# Designing a minibinder against a Niveibacterium thioesterase

The binder covers a surface of this thioesterase made of two strands, a neighboring helix and the chain's N-terminal stretch, where hydrophobic side chains lie among charged ones. Every complex described here is a model, and every outcome is computed rather than measured.

Target sequence: MSQAFSGEAAWLLDQVESALGALRAAVAPDCLRLGDAQIQIERSLPRGGDVEHHWTISESGRAGLRVAAYLAERNDPRPAVRISLTYVISDPLSGKPSLLDAERLARLNSLRA

Starting binder, 77 residues: MSEKIKKIKFIMEYEYKNPKTGEKTTAKMEVEVERKGKKFDLRFKMLTDVPDINKVSKEMAEKFDLKKTSKKLDKIN

This is the structural model for those sequences.
């Protein structure tokens, strides 16, 4: 029964990325471009079950940010999966890296508090 | 007895057609998988800059098969 792992990485990433609306708003009109992702799996998560996610901004700057997240089962708060995402701030028209101005950086940093 | 760490690094490829120009590009994502016992450390890095990179990277992650990769790790040792 191999079905548990086909598409698992994408599913895990989607659980975290779907919760990042506030980050996308803080950097608008620029975009968050995923530069790299690290997924550490301690144990499997059920795909039909309730999965809780928790995330923070672990690093932030004018050129990008990192998100640290973990996923756990509803009835077991121990992290089952830890995810680290590195985003580059990018211009939506060109797709090239850009830098946040001071106001947007301050909004981003306020989300860390 | 400590468990041996097994590791593999490879490139996944995705055929991308530029919707503006029609030009085809092979998008590449570097994948590194480390296994220690039942635990995994997965690292994904997009190597190719394409206009719709977030969509492309998600589609490539959907094609990644952890179980198939884990079986390859068994064959290293």
């Amino acid at each position: 029964m191999s079905q548990a792992f086909s598409g698992e990485a994408a599913w895990l990433l989607d659980q975290v990325e779907s919760a990042l609306g506030a980050l996308r708003a803080a950097v608008a009109p620029d975009c968050l471009r995923l530069g790299d992702a690290q997924i550490q799996i301690e144990r499997s998560l059920p795909r039909g079950g309730d999965v809780e996610h928790h995330w923070t901004i672990s690093e932030s700057g004018r050129a990008g940010l990192r998100v640290a997240a973990y996923l756990a089962e509803r009835n077991d708060p121990r992290p089952a999966v830890r995810i680290s995402l590195t985003y580059v701030i990018s211009d939506p028209l060109s797709g090239k890296p850009s830098l946040l101005d001071a106001e947007r950086l301050a909004r981003l940093n306020s989300l860390r508090a | 007895m400590s468990e041996k760490i097994k590791k593999i690094k490879f490139i996944m490829e995705y055929e991308y057609k530029n919707p503006k120009t029609g030009e085809k590009t092979t998008a590449k994502m570097e994948v590194e998988v480390e296994r220690k016992g039942k635990k995994f450390d997965l690292r994904f890095k997009m190597l190719t800059d394409v206009p719709d990179i977030n969509k492309v990277s998600k589609e490539m992650a959907e094609k990644f098969d952890l179980k198939k990769t884990s079986k390859k790790l068994d064959k290293i040792n």

The binder's third strand pairs with a target strand, F40, L42 and F44 making backbone hydrogen bonds to target I41, I39 and A37, respectively. Its first helix lies against target A10, D14 and R33, and its second meets the target's N-terminal stretch.

Each trial makes one substitution in the reference, the best design so far. Only an improvement is carried forward.

## Trial 1: L42->V

Q: Binder L42, on the third strand, rests against target I39 and hydrogen-bonds to its backbone. How does valine compare?

A: It comes out far behind in the prediction. The hydrogen bond survives, but the side-chain contact disappears. Valine probably fills too little of this hydrophobic space.

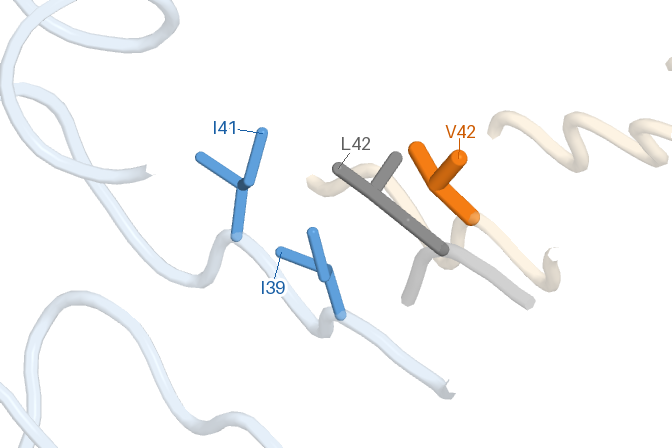
L42->V beside target I39 and I41, with the old side chain gray, the new one orange and target residues blue. Only one of the repeated predictions is pictured each time, with dashes for its possible hydrogen bonds; the discussion ignores those that don't recur across predictions.

## Trial 2: K39->R

Q: On the same strand, binder K39 forms a salt bridge with target E42. What does arginine do there?

A: The result is a predicted loss. The bridge remains and binder F44 gains target I39, but binder D41 and K45 lose target Q38 and D36, respectively. The bulkier charged group may disturb the strand's fit.

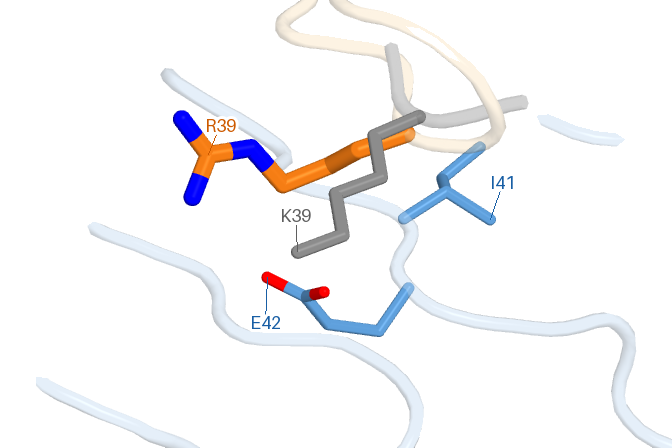
K39->R with target I41 and E42.

## Trial 3: F44->W

Q: Binder F44 reaches from the third strand to target A9 and pairs with the backbone of A37. How does tryptophan fare?

A: It is expected to reduce affinity sharply. No reliable bound arrangement emerges, perhaps because the double ring is too large for the space beside the target helix.

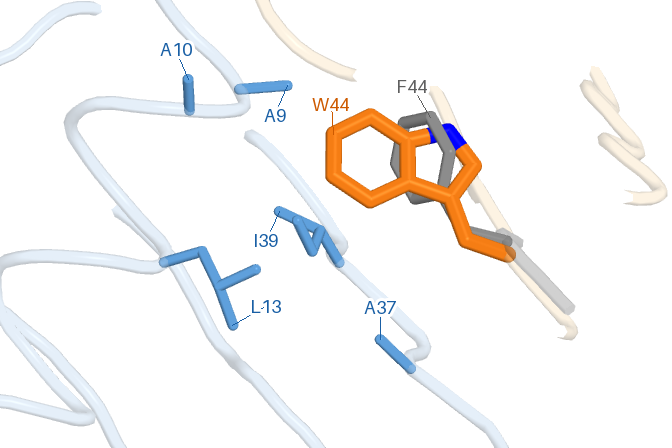
F44->W among target A9, A10, L13, A37 and I39.

## Trial 4: K39->F

Q: Binder K39 both touches target E42 and complements its charge. What follows with phenylalanine?

A: A large predicted loss follows, and the binder's placement becomes uncertain. A neutral ring cannot form the salt bridge, which plausibly helps anchor this end of the strand.

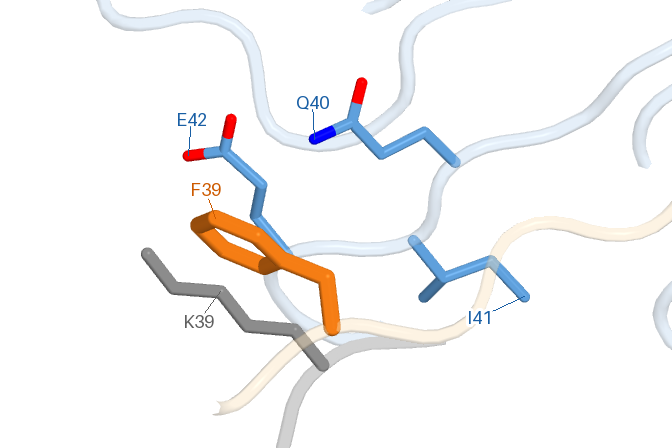
K39->F near target Q40, I41 and E42.

## Trial 5: L66->F

Q: Binder L66, in the second helix, lies against target F5. What is the effect of an aromatic ring here?

A: The variant falls far behind in the prediction. F66 touches target Q3, F5 and I41, and binder L42 and F44 also gain contacts, while binder K67 loses target F5. These contacts do not explain the result, though the ring may fit less comfortably than leucine.

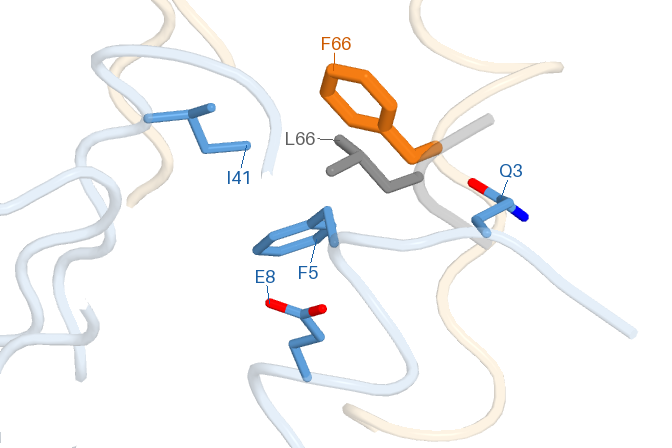
L66->F with target Q3, F5, E8 and I41.

## Trial 6: K58->P

Q: From the first helix, binder K58 makes a salt bridge to target D14. How does proline do?

A: The predicted loss is large, with no dependable model of the complex. Proline removes the charge and lacks the backbone NH that a helix needs, so the helix itself may suffer.

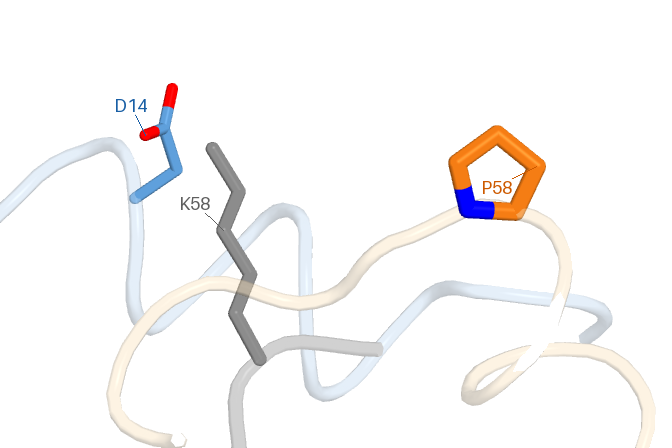
K58->P near target D14, with the variant laid onto the earlier design's pose.

## Trial 7: K45->F

Q: Binder K45, on the third strand, sits against target D36. Where does phenylalanine leave the design?

A: It comes out behind in the prediction. The ring still touches D36, but an acidic neighbor probably suits lysine better, even without a steady salt bridge.

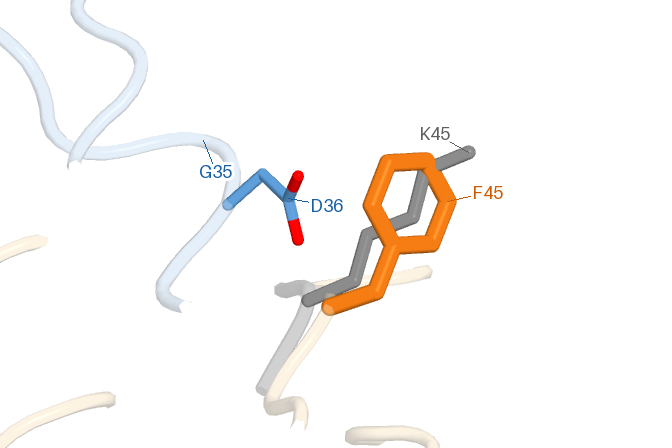
K45->F beside target G35 and D36.

## Trial 8: A61->L

Q: Binder A61, in the first helix, touches target A10. What happens with the longer leucine?

A: This substitution is expected to enhance affinity, and it joins the reference. L61 keeps A10 and reaches target L13, likely burying more hydrophobic surface between the helices. Binder K67 gains target A4, while the bridge from binder K58 to target D14 is lost.

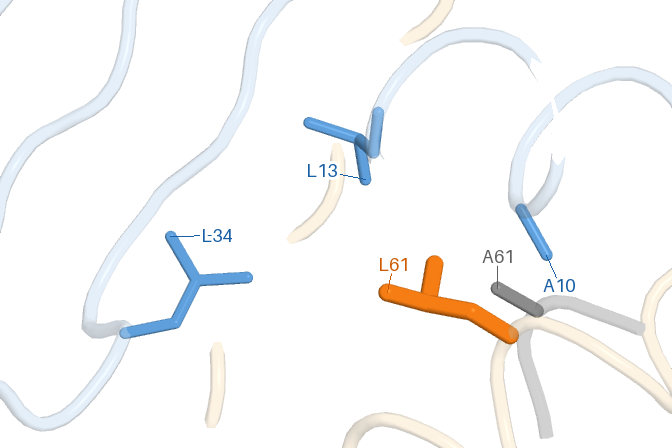
A61->L with target A10, L13 and L34.

## Trial 9: L42->D

Q: Binder L42 meets target I39 through both backbone and side chain. How does aspartate compare?

A: It brings a large predicted loss, and no convincing bound position is found. Burying a negative charge beside isoleucine is probably costly, since the charge gives up water without gaining a partner.

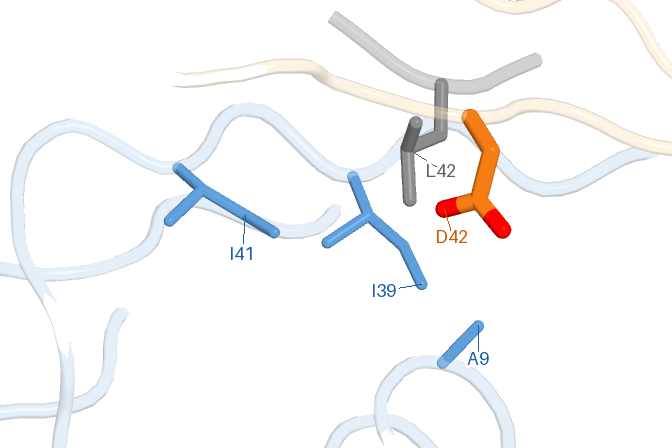
L42->D near target A9, I39 and I41, with the variant laid onto the earlier design's pose.

## Trial 10: L42->F

Q: What if binder L42, lying against target I39, becomes phenylalanine?

A: The design ends up far behind in the prediction. The backbone bond holds, but the ring leans on target I41 instead, and binder F40 loses that residue. Binder F64 and D65 also lose contacts, despite gains by D41, R43 and K58. The ring seems to crowd its neighbors.

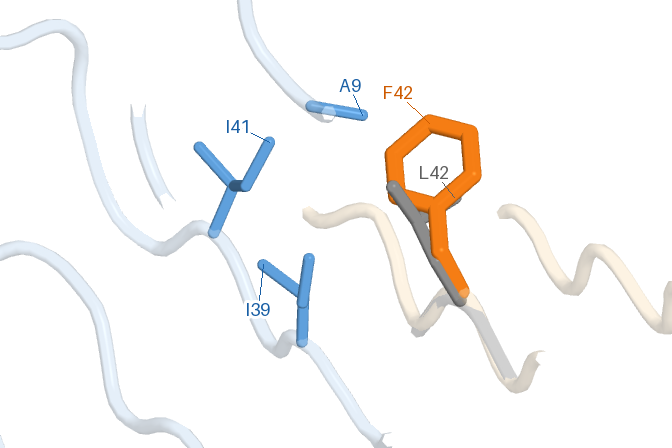
L42->F among target A9, I39 and I41.

## Trial 11: D52->E

Q: Binder D52 sits in a loop, with no lasting target contact. What does glutamate change?

A: Predicted affinity is about the same, so the reference stands. E52 also stays clear of the target, which likely explains the tolerance. Elsewhere, binder K58 regains its bridge to target D14, and binder D65 loses target S6.

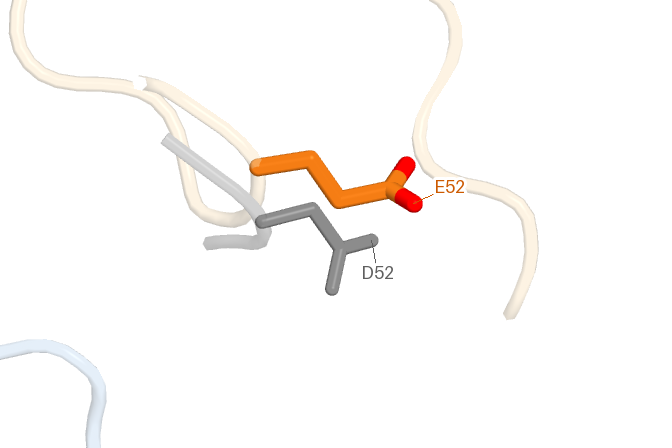
D52->E, with no target residue close enough to be drawn.

## Trial 12: F40->Y

Q: Binder F40, on the third strand, touches target I41 and bonds to its backbone. What does an added hydroxyl do?

A: The two designs finish about level in the prediction, and F40 stays. Tyrosine keeps both interactions, suggesting that the hydroxyl is accommodated but adds little.

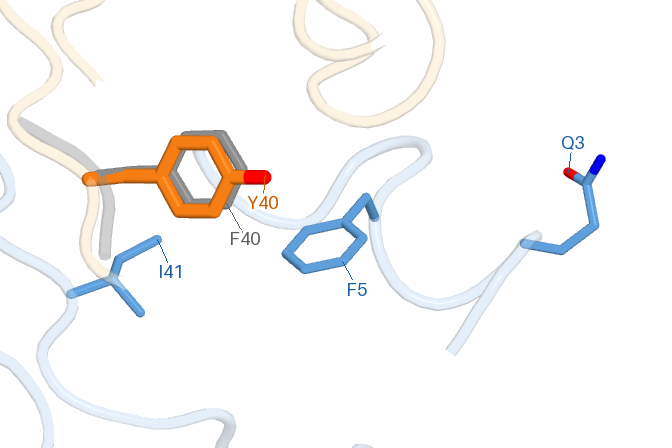
F40->Y with target Q3, F5 and I41.

## Trial 13: L66->N

Q: In the current reference, binder L66 rests on target A4. How does polar asparagine fare?

A: It is expected to reduce affinity greatly. The binder shifts, and N66 only grazes target F5. Binder L42 and F64 gain N-terminal contacts, but contacts with target Q38, A9 and A4 are lost. Given the phenylalanine result too, this position seems to need leucine's shape as well as its hydrophobicity.

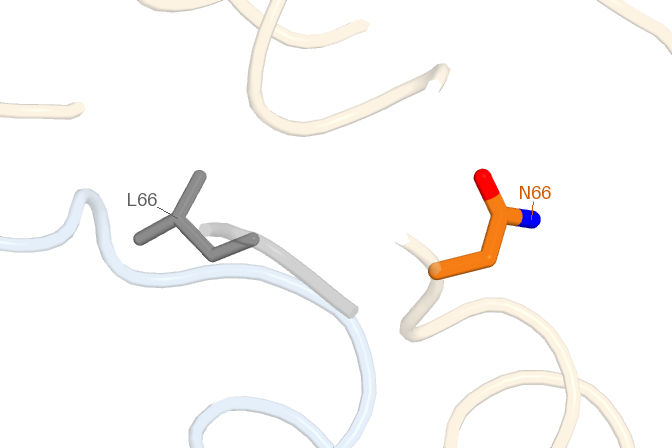
L66->N, with the old binder laid onto the new pose and no target residue close enough to be drawn.

## Trial 14: S57->F

Q: Binder S57, in the first helix, has no consistent contact with the target. What comes of phenylalanine here?

A: It comes out ahead in the prediction and enters the reference alongside L61. The ring lies across target L34, G35, D36 and A37, probably covering surface that serine could not reach. Binder K58 bridges to target D14 again, and binder L61 adds target A9, although binder F40, F64 and K67 each lose a contact.

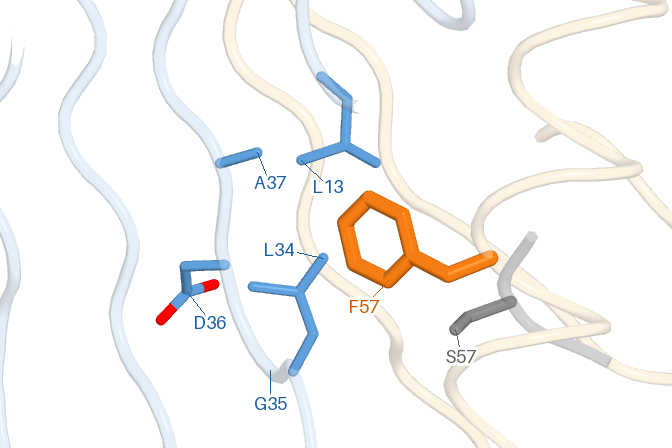
S57->F with target L13, L34, G35, D36 and A37.

## Trial 15: L42->I

Q: Binder L42 still rests on target I39. How does its isomer, isoleucine, compare?

A: The prediction is essentially unchanged, and leucine stays. I42 keeps only the backbone bond, while binder F44 picks up target I39 and binder D41 hydrogen-bonds to target Q40. Valine loses the same side-chain contact and fares much worse, albeit in an earlier reference, so aliphatic volume may matter more than that one contact.

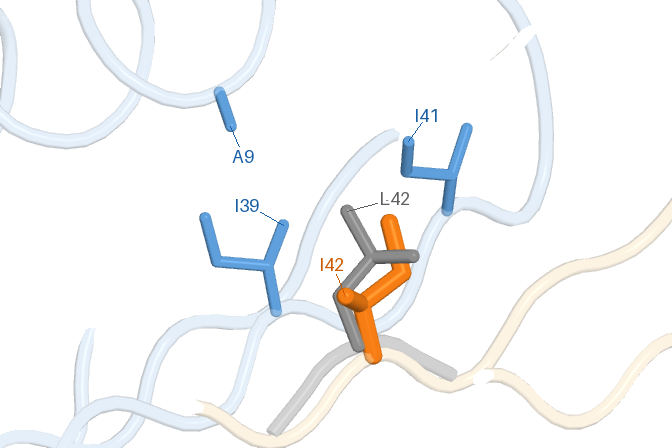
L42->I among target A9, I39 and I41.

## Trial 16: F64->K

Q: Binder F64, in the loop between the helices, only brushes target S6, G7 and A9. What is the effect of lysine?

A: The predicted loss is large. K64 has no persistent target contact. Binder F57, K58 and L61 lose close contact with target D36, D14 and L13, respectively, though binder F40 and F57 gain others. F64 may help hold the first helix in place.

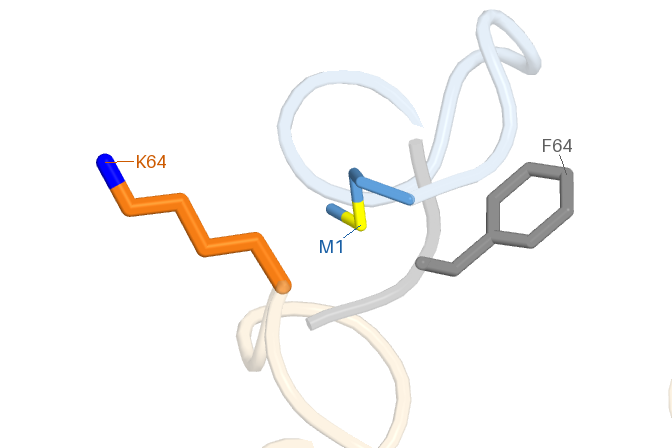
F64->K near target M1, with the old binder laid onto the new pose.

## Trial 17: D65->E

Q: In the same loop, binder D65 makes marginal contact with target S6. How does glutamate do?

A: There is no clear predicted change, and the reference is kept. E65 makes no regular target contact, suggesting that the light touch on S6 contributes little.

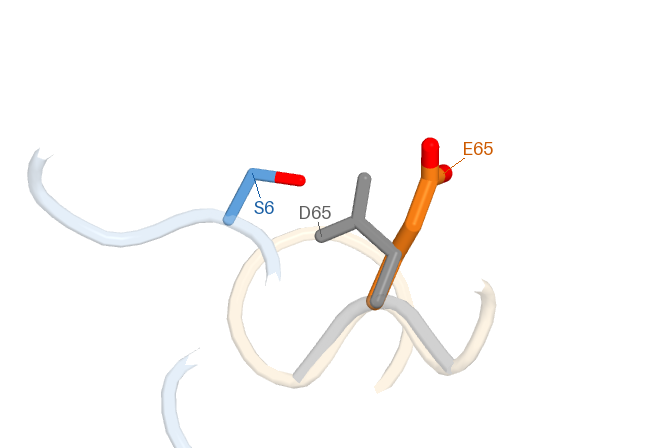
D65->E near target S6.

## What this target wants from a binder

The best design carries A61->L and S57->F. It comes out far ahead of the starting binder in the prediction, with a confidently modeled interface.

Final sequence: MSEKIKKIKFIMEYEYKNPKTGEKTTAKMEVEVERKGKKFDLRFKMLTDVPDINKVFKEMLEKFDLKKTSKKLDKIN

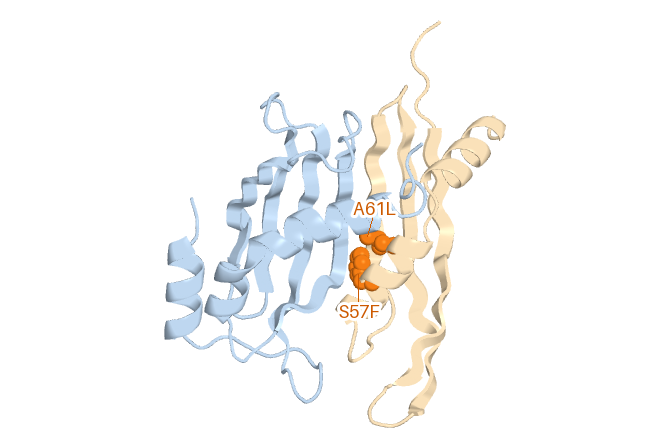
The whole final complex, with the target pale blue, the binder pale orange and the side chains that differ from the start as orange spheres.

The predictions favor a paired strand backed by a helix with large hydrophobic side chains. On that helix, phenylalanine at binder position 57 covers target L34 through A37, and leucine at 61 meets target A9, A10 and L13. On the strand, they favor phenylalanine or tyrosine at 40, leucine or isoleucine at 42, and phenylalanine over tryptophan at 44.

Around this core, the models prefer lysine at binder positions 39, 45 and 58, facing target E42, D36 and D14, respectively. Binder D49 also keeps its salt bridge to target R33, though it is untested. Binder F64 and L66 appear worth keeping despite their sparse final contacts, while 52 and 65 accept either acidic residue.

The predictions disfavor valine, aspartate or phenylalanine at binder position 42, arginine at 39, phenylalanine at 39, 45 or 66, proline at 58, lysine at 64 and asparagine at 66. Added bulk pays off in these models where a small helix residue appears to leave room, and does poorly where the fit already seems snug.